# Nanobody variants against a bacterial haloacid dehalogenase-like hydrolase

The target is a bacterial haloacid dehalogenase-like hydrolase. The nanobody's site on it consists mostly of loops, with adjoining parts of strands and helices.

Target sequence: MKTILVDAWNTFVTEKGMDMDLLELLDSYPNPKIILTNANKQECITYRIINMPYQVFSLEHNPNKTDKAYYLKMLSHFNLKPTEVVYFEHNSEALNSATSVGIKTFSYNKEGSLDGLRIFLKNNLD

Starting nanobody: EVQLLESGGGEVQPGGSLRLSCAASGSTSSISAMSWYRQAPGKQREWVSTIFSNGSTNYAESVKGRFTISRDNAKNTLYLQMSSLRAEDTAVYYCARSDRGWTRRAEFADYWGQGTLVTVKP

The two are predicted to dock like this:
Amino acid sequence: MKTILVDAWNTFVTEKGMDMDLLELLDSYPNPKIILTNANKQECITYRIINMPYQVFSLEHNPNKTDKAYYLKMLSHFNLKPTEVVYFEHNSEALNSATSVGIKTFSYNKEGSLDGLRIFLKNNLD
Amino acid sequence: EVQLLESGGGEVQPGGSLRLSCAASGSTSSISAMSWYRQAPGKQREWVSTIFSNGSTNYAESVKGRFTISRDNAKNTLYLQMSSLRAEDTAVYYCARSDRGWTRRAEFADYWGQGTLVTVKP
Repeated sequence: MKTILVDAWNTFVTEKGMDMDLLELLDSYPNPKIILTNANKQECITYRIINMPYQVFSLEHNPNKTDKAYYLKMLSHFNLKPTEVVYFEHNSEALNSATSVGIKTFSYNKEGSLDGLRIFLKNNLD
Repeated sequence: EVQLLESGGGEVQPGGSLRLSCAASGSTSSISAMSWYRQAPGKQREWVSTIFSNGSTNYAESVKGRFTISRDNAKNTLYLQMSSLRAEDTAVYYCARSDRGWTRRAEFADYWGQGTLVTVKP
């Protein structure tokens, strides 16, 4: 069973708080979830990445998601292979870094519909 | 090899309290999501509570306000403090560990304990 990786700021959490439609979509899958962020403790408070319903992982900018080492360290931390995860994220540089280490990715747009994401999850988790 | 061993179960009166422990051995559980599940006779195993590596906690609605999950990383031990116990809390309680994330609407764990029985009766 694959793990679903989800970006925090501007994906799962916005200035309006946690996106309840994304929560419902993720909860419709039995797969384990991990929220990926760069944020340290104070930034989690500022960006409202608090009281999350899933595990949160951060390297506190050491390094950022723009560095492929973030994803190598994350996979090692959870004892996961790149083929055992799927990932959605809004930032194109973070997506390139994740793709470069073999992670299957979806480019999320918070202003768009969830239709593309639903298809991505269905095709890669079913 | 990761092993989980529950203890602290027993008989208790309605309204009483119990504290369950789960001793973990093998690799450290401090980075894991740790959970309690329970299974009443003739029922499916159900989720009770989870604590994440960052210390945040989630509870099933049926136990919210009555049960408290906690962990002691130095002892590699998970706890469930149960209070205001009711007959419907009678079940075998299982400790569970997930190393690759967690999900709240389905049963998921990489490792399970053997369970400890809690019986609430007058």

Every statement about binding rests on a computed assessment of a modelled structure, and nothing is measured. Numbering is sequential along each chain, and residues belong to the nanobody unless assigned to the target.

Initially, CDR3 lies along target P30 to K33 and reaches target M1, T3, D27 and L80. CDR2 covers target P53 to Q55, while CDR1 meets target Q55 and H77. Each variant is made from, and compared with, the best design so far, called the incumbent.

## 1. R104Y

R104Y sharply decreases predicted affinity. In CDR3, R104 forms a salt bridge with target D27 and lies against target L23 and P53. Tyrosine lacks the charge to complement that aspartate, a plausible cause, although the variant cannot be placed reliably on the target.

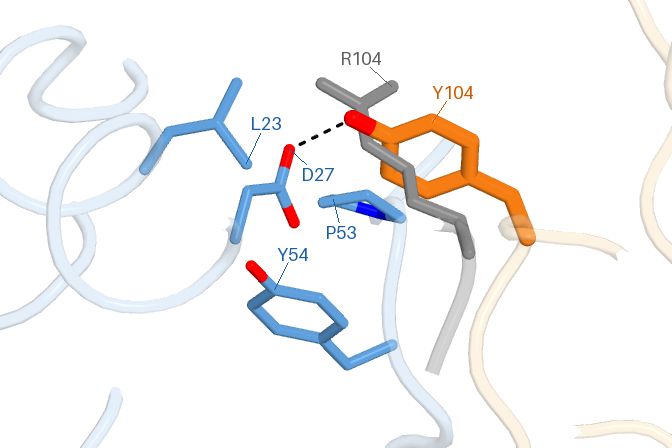
R104Y beside target L23, D27 and P53, with the old side chain gray, the new one orange and target residues blue. Throughout, dashed lines are the polar contacts of just the one model drawn; a bond that most other predictions lack is treated as absent in the text.

## 2. N58I

With N58I, the nanobody is predicted to bind far more weakly. N58 in CDR2 only grazes target M52 and P53, and the variant has no dependable binding geometry. The polar amide may matter, but such slight contacts do not explain so large a loss.

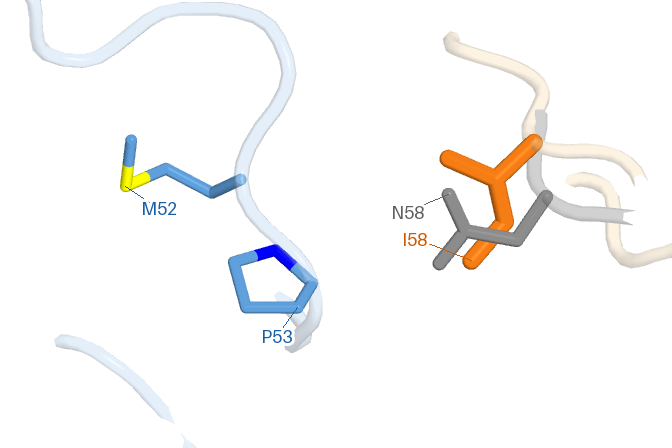
N58I near target M52 and P53.

## 3. S53R+D99N

S53R+D99N lowers predicted affinity greatly. S53 in CDR2 hydrogen-bonds to target Q55, while D99 in CDR3 just reaches target F78. Arginine may be too long to reproduce the serine's bond, but the new contacts are uncertain and neither change is isolated.

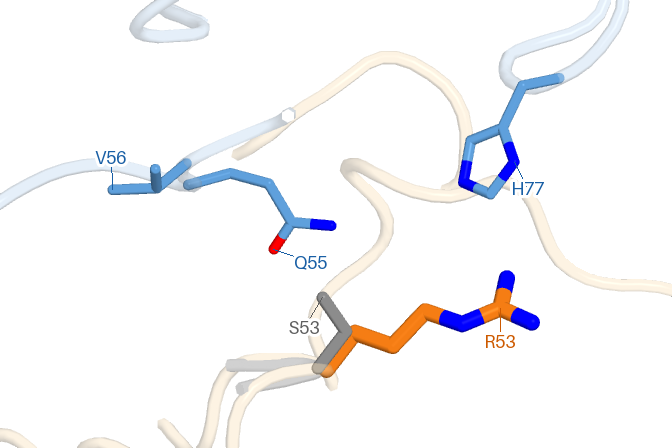
S53R overlaid on the incumbent's pose, near target Q55, V56 and H77.

## 4. A33D+S56N+W102F

The A33D+S56N+W102F variant is predicted to bind much more weakly. In the incumbent, A33 of CDR1 brushes target Q55, S56 of CDR2 brushes target M52, and W102 of CDR3 pairs its backbone with that of target K33. No reliable complex emerges. Partly burying a charge at position 33 could be costly, though any of the changes may contribute.

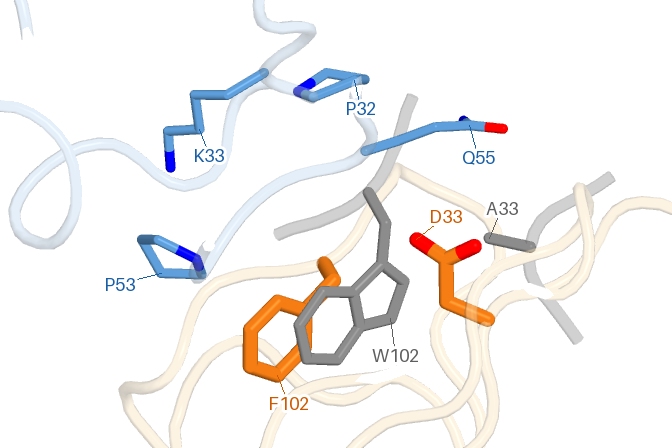
W102F and A33D with target P32, K33, P53 and Q55.

## 5. D99V+A106V

With D99V+A106V, predicted affinity decreases. A106 rests on target P30 and D99 skims target F78, whereas neither CDR3 valine holds a lasting contact. The nanobody shifts, so that I31 leaves target Q55 and H77, and R100 loses its backbone bond to target T3. New contacts from S30, N54 and N58, to target Q55, V56 and N51 respectively, apparently fail to compensate.

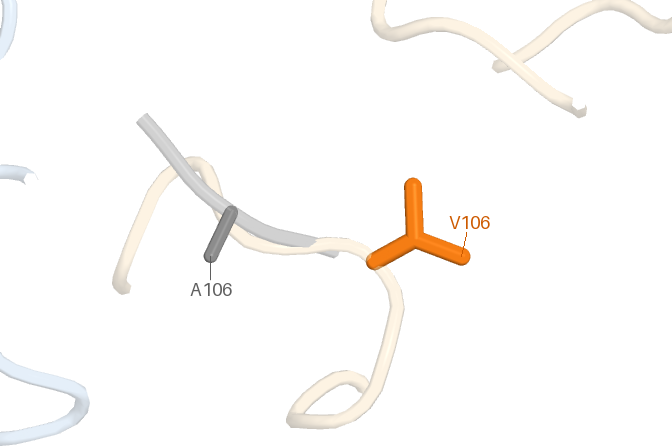
A106V with the incumbent overlaid on the new pose and no target residue close enough to draw.

## 6. I31T+R100Y

I31T+R100Y brings a large decrease in predicted affinity. I31 packs against target H77 and R100 against target L80, while their backbones bond to target Q55 and T3. Threonine offers less nonpolar surface, and tyrosine replaces a flexible cation with a rigid ring. Either could disturb the fit, but the variant's placement is unresolved.

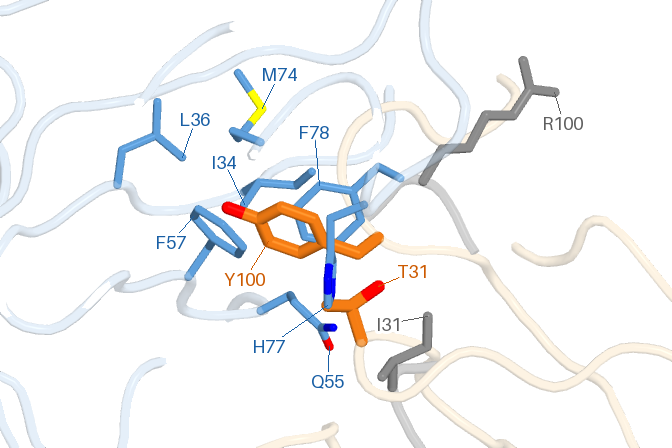
R100Y and I31T overlaid on the incumbent's pose, near target Q55, H77 and F78.

## 7. F52D+G101R+T103V

For F52D+G101R+T103V, predicted affinity falls steeply. F52 in CDR2 covers target P53, Y54 and Q55. In CDR3, G101 lightly touches target P32 to I34, and T103 hydrogen-bonds to target K33. The changes remove an aromatic face and a hydroxyl while adding bulk at the glycine. Each is a plausible liability, and no trustworthy structure separates them.

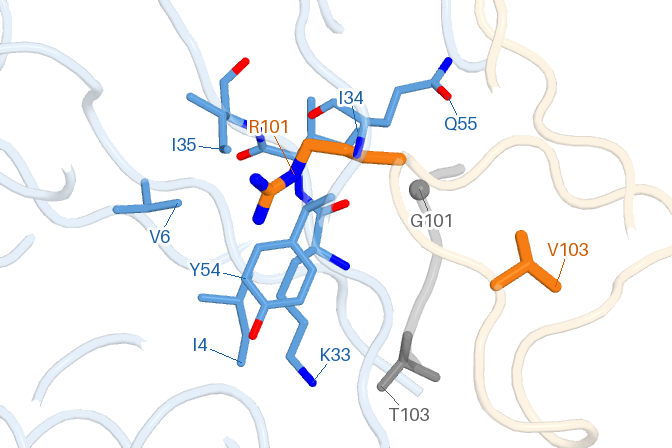
T103V and G101R overlaid on the incumbent's pose, near target K33, I34, Y54 and Q55.

## 8. A33V+T103S

A33V+T103S is predicted to bind more tightly and replaces the starting design as the incumbent. V33 packs against target Q55, which alanine hardly reaches. S103 hydrogen-bonds to the backbone of target P30, replacing threonine's packing on target P30 and N31 and its bond to target K33.

Elsewhere, I31 gains contact with target F78, and R105 engages target S28 and P30, while R104 and R105 lose their salt bridges to target D27. Better filling at position 33 and a resettled CDR3 may both contribute.

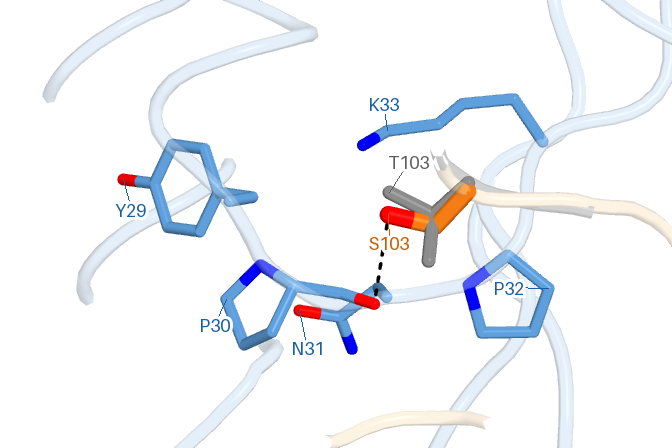
T103S beside target Y29 to K33.

## 9. G101E

G101E decreases predicted affinity sharply. G101 sits at the edge of contact with target P32, K33, I34 and Q55, and the glutamate variant has no well-defined position. Since variants with either charge here fare poorly, limited room or a need for glycine's backbone flexibility seems the likelier cause.

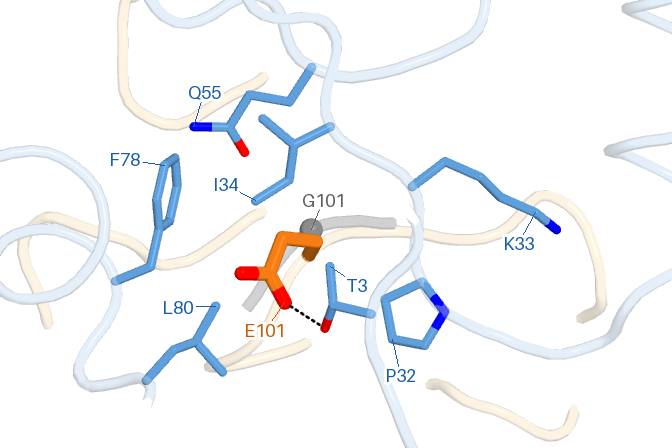
G101E among target P32, K33, I34 and Q55.

## 10. S53E+R100L+W102K

Carrying S53E+R100L+W102K, the nanobody is predicted to bind far more weakly. The changes remove the hydroxyl that bonds to target Q55, the charge now paired with target E84, and the ring beside the backbone link to target K33. The resulting complex is too uncertain to show which loss matters most.

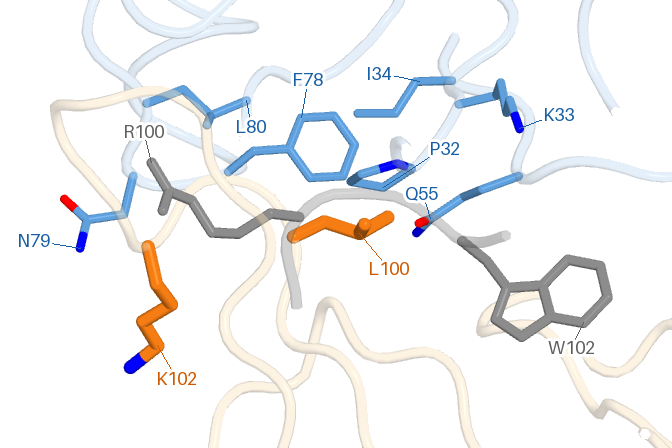
R100L and W102K overlaid on the incumbent's pose, near target K33, Q55 and L80.

## 11. N54E+W102F+F108Y

N54E+W102F+F108Y increases predicted affinity, and all three changes are carried forward. In CDR3, Y108 lies against target M1 and P32, where F108 meets only the proline. F102 keeps the backbone bond to target K33, and R104 regains its salt bridge with target D27. Position 54 in CDR2 has no persistent contact before or after.

No change earns sole credit, but the tolerance of W102F here suggests that A33D or S56N drives the loss in variant 4.

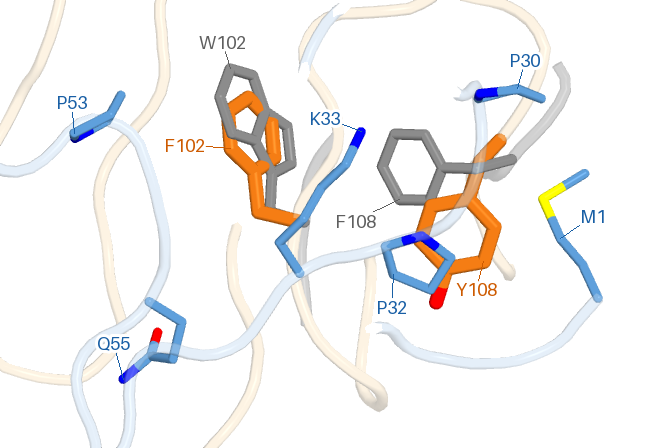
W102F and F108Y with target M1, P32 and K33.

## 12. F102E+E107V

After F102E+E107V, predicted affinity drops steeply. F102 pairs with the backbone of target K33 and E107 rests on target P30, but the variant's contacts cannot be assigned with confidence. Glutamate could in principle make the same backbone bond, so the cost may lie in its charge, the missing ring or the change at 107.

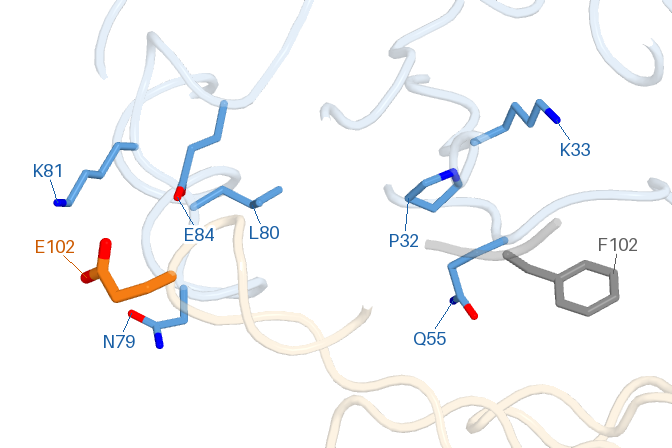
F102E overlaid on the incumbent's pose, near target P32, K33 and Q55.

## 13. R100K

R100K leaves predicted affinity essentially unchanged, so the incumbent keeps R100. Lysine preserves the backbone bond to target T3 and the packing against target L80. It adds a hydrogen bond to the backbone of target N79, while F102 gains contact with target Y54. Either long, positive side chain appears to serve, and the extra contacts bring no clear benefit.

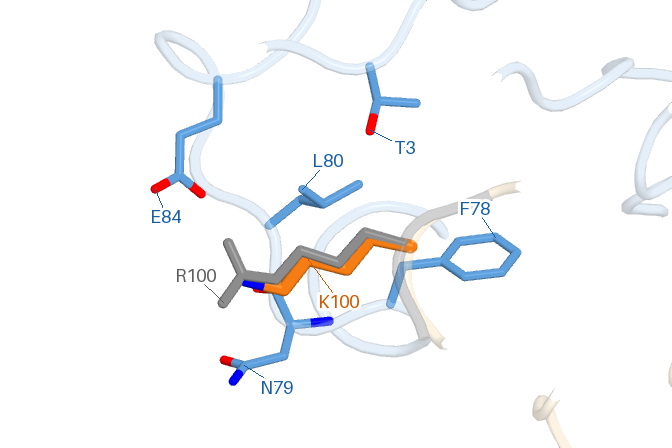
R100K with target T3, N79, L80 and E84.

## 14. D99E+F102W+S103T

D99E+F102W+S103T is predicted to bind much more weakly. E99 still only grazes target F78, and W102 retains the backbone bond to target K33. T103 trades serine's bond to target P30 for one to target K33 and packs along that stretch. R105 and E107 leave target P30, A106 settles on it, and R105 meets target D27.

Restoring two starting residues thus appears to return CDR3 toward its initial arrangement, although the contacts do not account for the size of the loss and D99E may contribute.

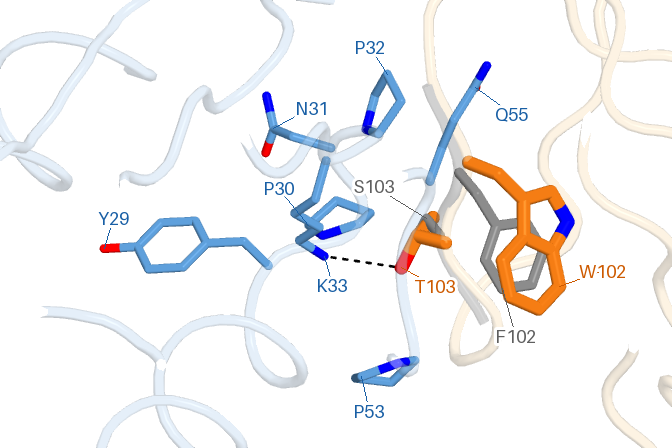
S103T and F102W beside target P30, N31, P32 and K33.

## 15. S98H

With S98H, predicted affinity increases, and the variant becomes the incumbent. Neither residue at this CDR3 position touches the target consistently. However, R100 gains a hydrogen bond to the backbone of target M1 and F102 packs against target Y54, while I31 leaves target H77 and F78. Histidine probably acts indirectly, perhaps by supporting the loop's shape.

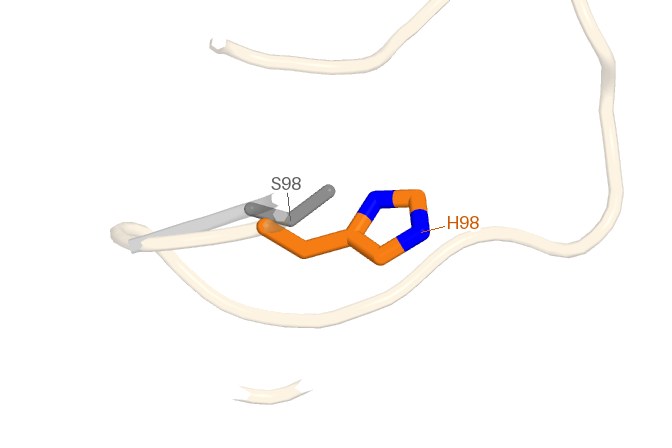
S98H, with no target residue close enough to draw.

## 16. S53R+R100K+F102L

S53R+R100K+F102L greatly reduces predicted affinity. R53 bonds to target H77 in place of target Q55. L102 keeps the backbone pairing but loses the packing on target Y54, and S103 loses a bond that it makes to target K33 in the incumbent. K100 makes the same contacts as in variant 13, where it is neutral, so S53R and F102L are the likelier causes.

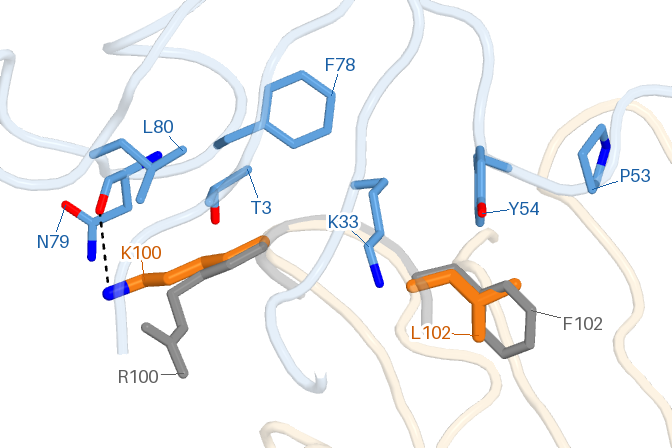
R100K and F102L with target T3, K33, Y54 and L80.

## 17. V33N+R100V+Y108D

The V33N+R100V+Y108D variant is predicted to bind far more weakly. The incumbent holds target Q55 through V33, target M1, T3 and L80 through R100, and target M1 and P32 through Y108. None of the replacements sustains a contact, the nanobody moves, and F102 leaves target Y54. Shorter or more polar side chains probably cover these surfaces poorly.

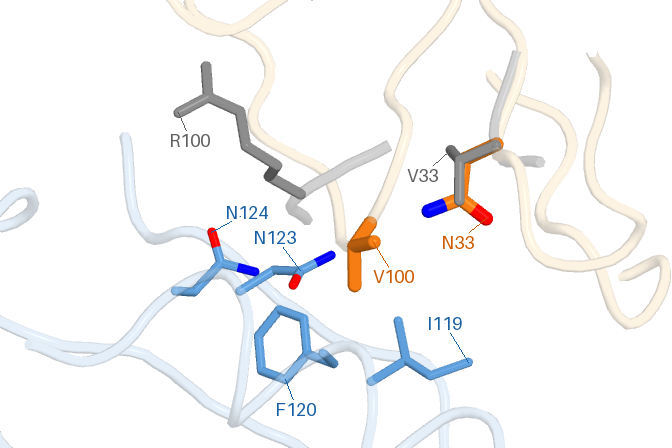
R100V and V33N with the incumbent overlaid on the new pose, near target I119, F120, N123 and N124.

## 18. V33D+R104F

V33D+R104F causes a large decrease in predicted affinity. Aspartate replaces the nonpolar group on target Q55, and phenylalanine cannot form the salt bridge with target D27. No credible binding mode results. The outcome echoes variants 1 and 4 without separating the two changes.

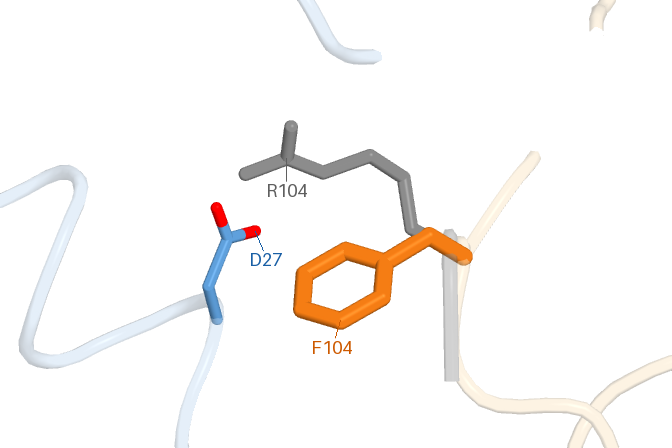
R104F overlaid on the incumbent's pose, near target D27.

## The best design and what the target favors

The best design is variant 15, which carries A33V+N54E+S98H+W102F+T103S+F108Y. It is predicted to bind far more tightly than the starting nanobody, and its interface is modelled with confidence.

Final sequence: EVQLLESGGGEVQPGGSLRLSCAASGSTSSISVMSWYRQAPGKQREWVSTIFSEGSTNYAESVKGRFTISRDNAKNTLYLQMSSLRAEDTAVYYCARHDRGFSRRAEYADYWGQGTLVTVKP

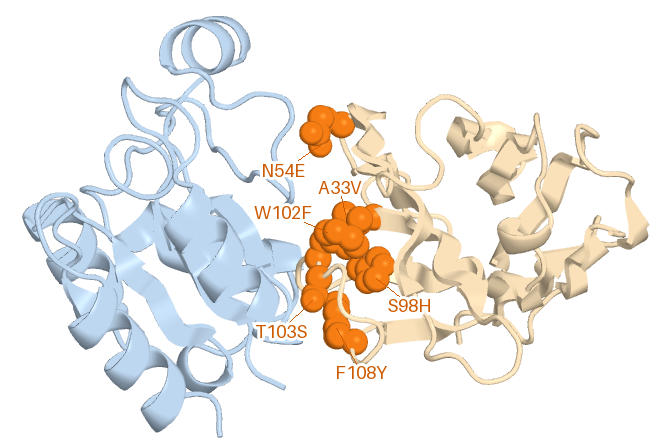
The final complex, with the target pale blue, the nanobody pale orange and side chains that differ from the start as orange spheres.

The predictions favor a CDR3 that hydrogen-bonds to the target's backbone and covers its prolines. Position 100 suits a long cation, arginine or lysine, lying against target L80, followed by glycine at 101. The preferred combination continues with F102 on target K33 and Y54, a small hydroxyl at 103 bonding to target P30 and K33, and R104 opposite target D27. R105 and E107 cover target P30, and the ring of Y108 covers target M1 and P32. H98 appears to help indirectly.

Around target M52 to Q55, the predictions favor a small nonpolar residue at 33, an aromatic at 52, and compact hydrogen-bonding residues at 53 and 58, with N58 bonding to the backbone of target M52.

Single changes argue against tyrosine at 104, isoleucine at 58 and glutamate at 101. Combined changes argue, less directly, against polar residues at 33, acids at 52 or 108, long charged residues at 53, uncharged residues at 100 and loss of the ring at 102.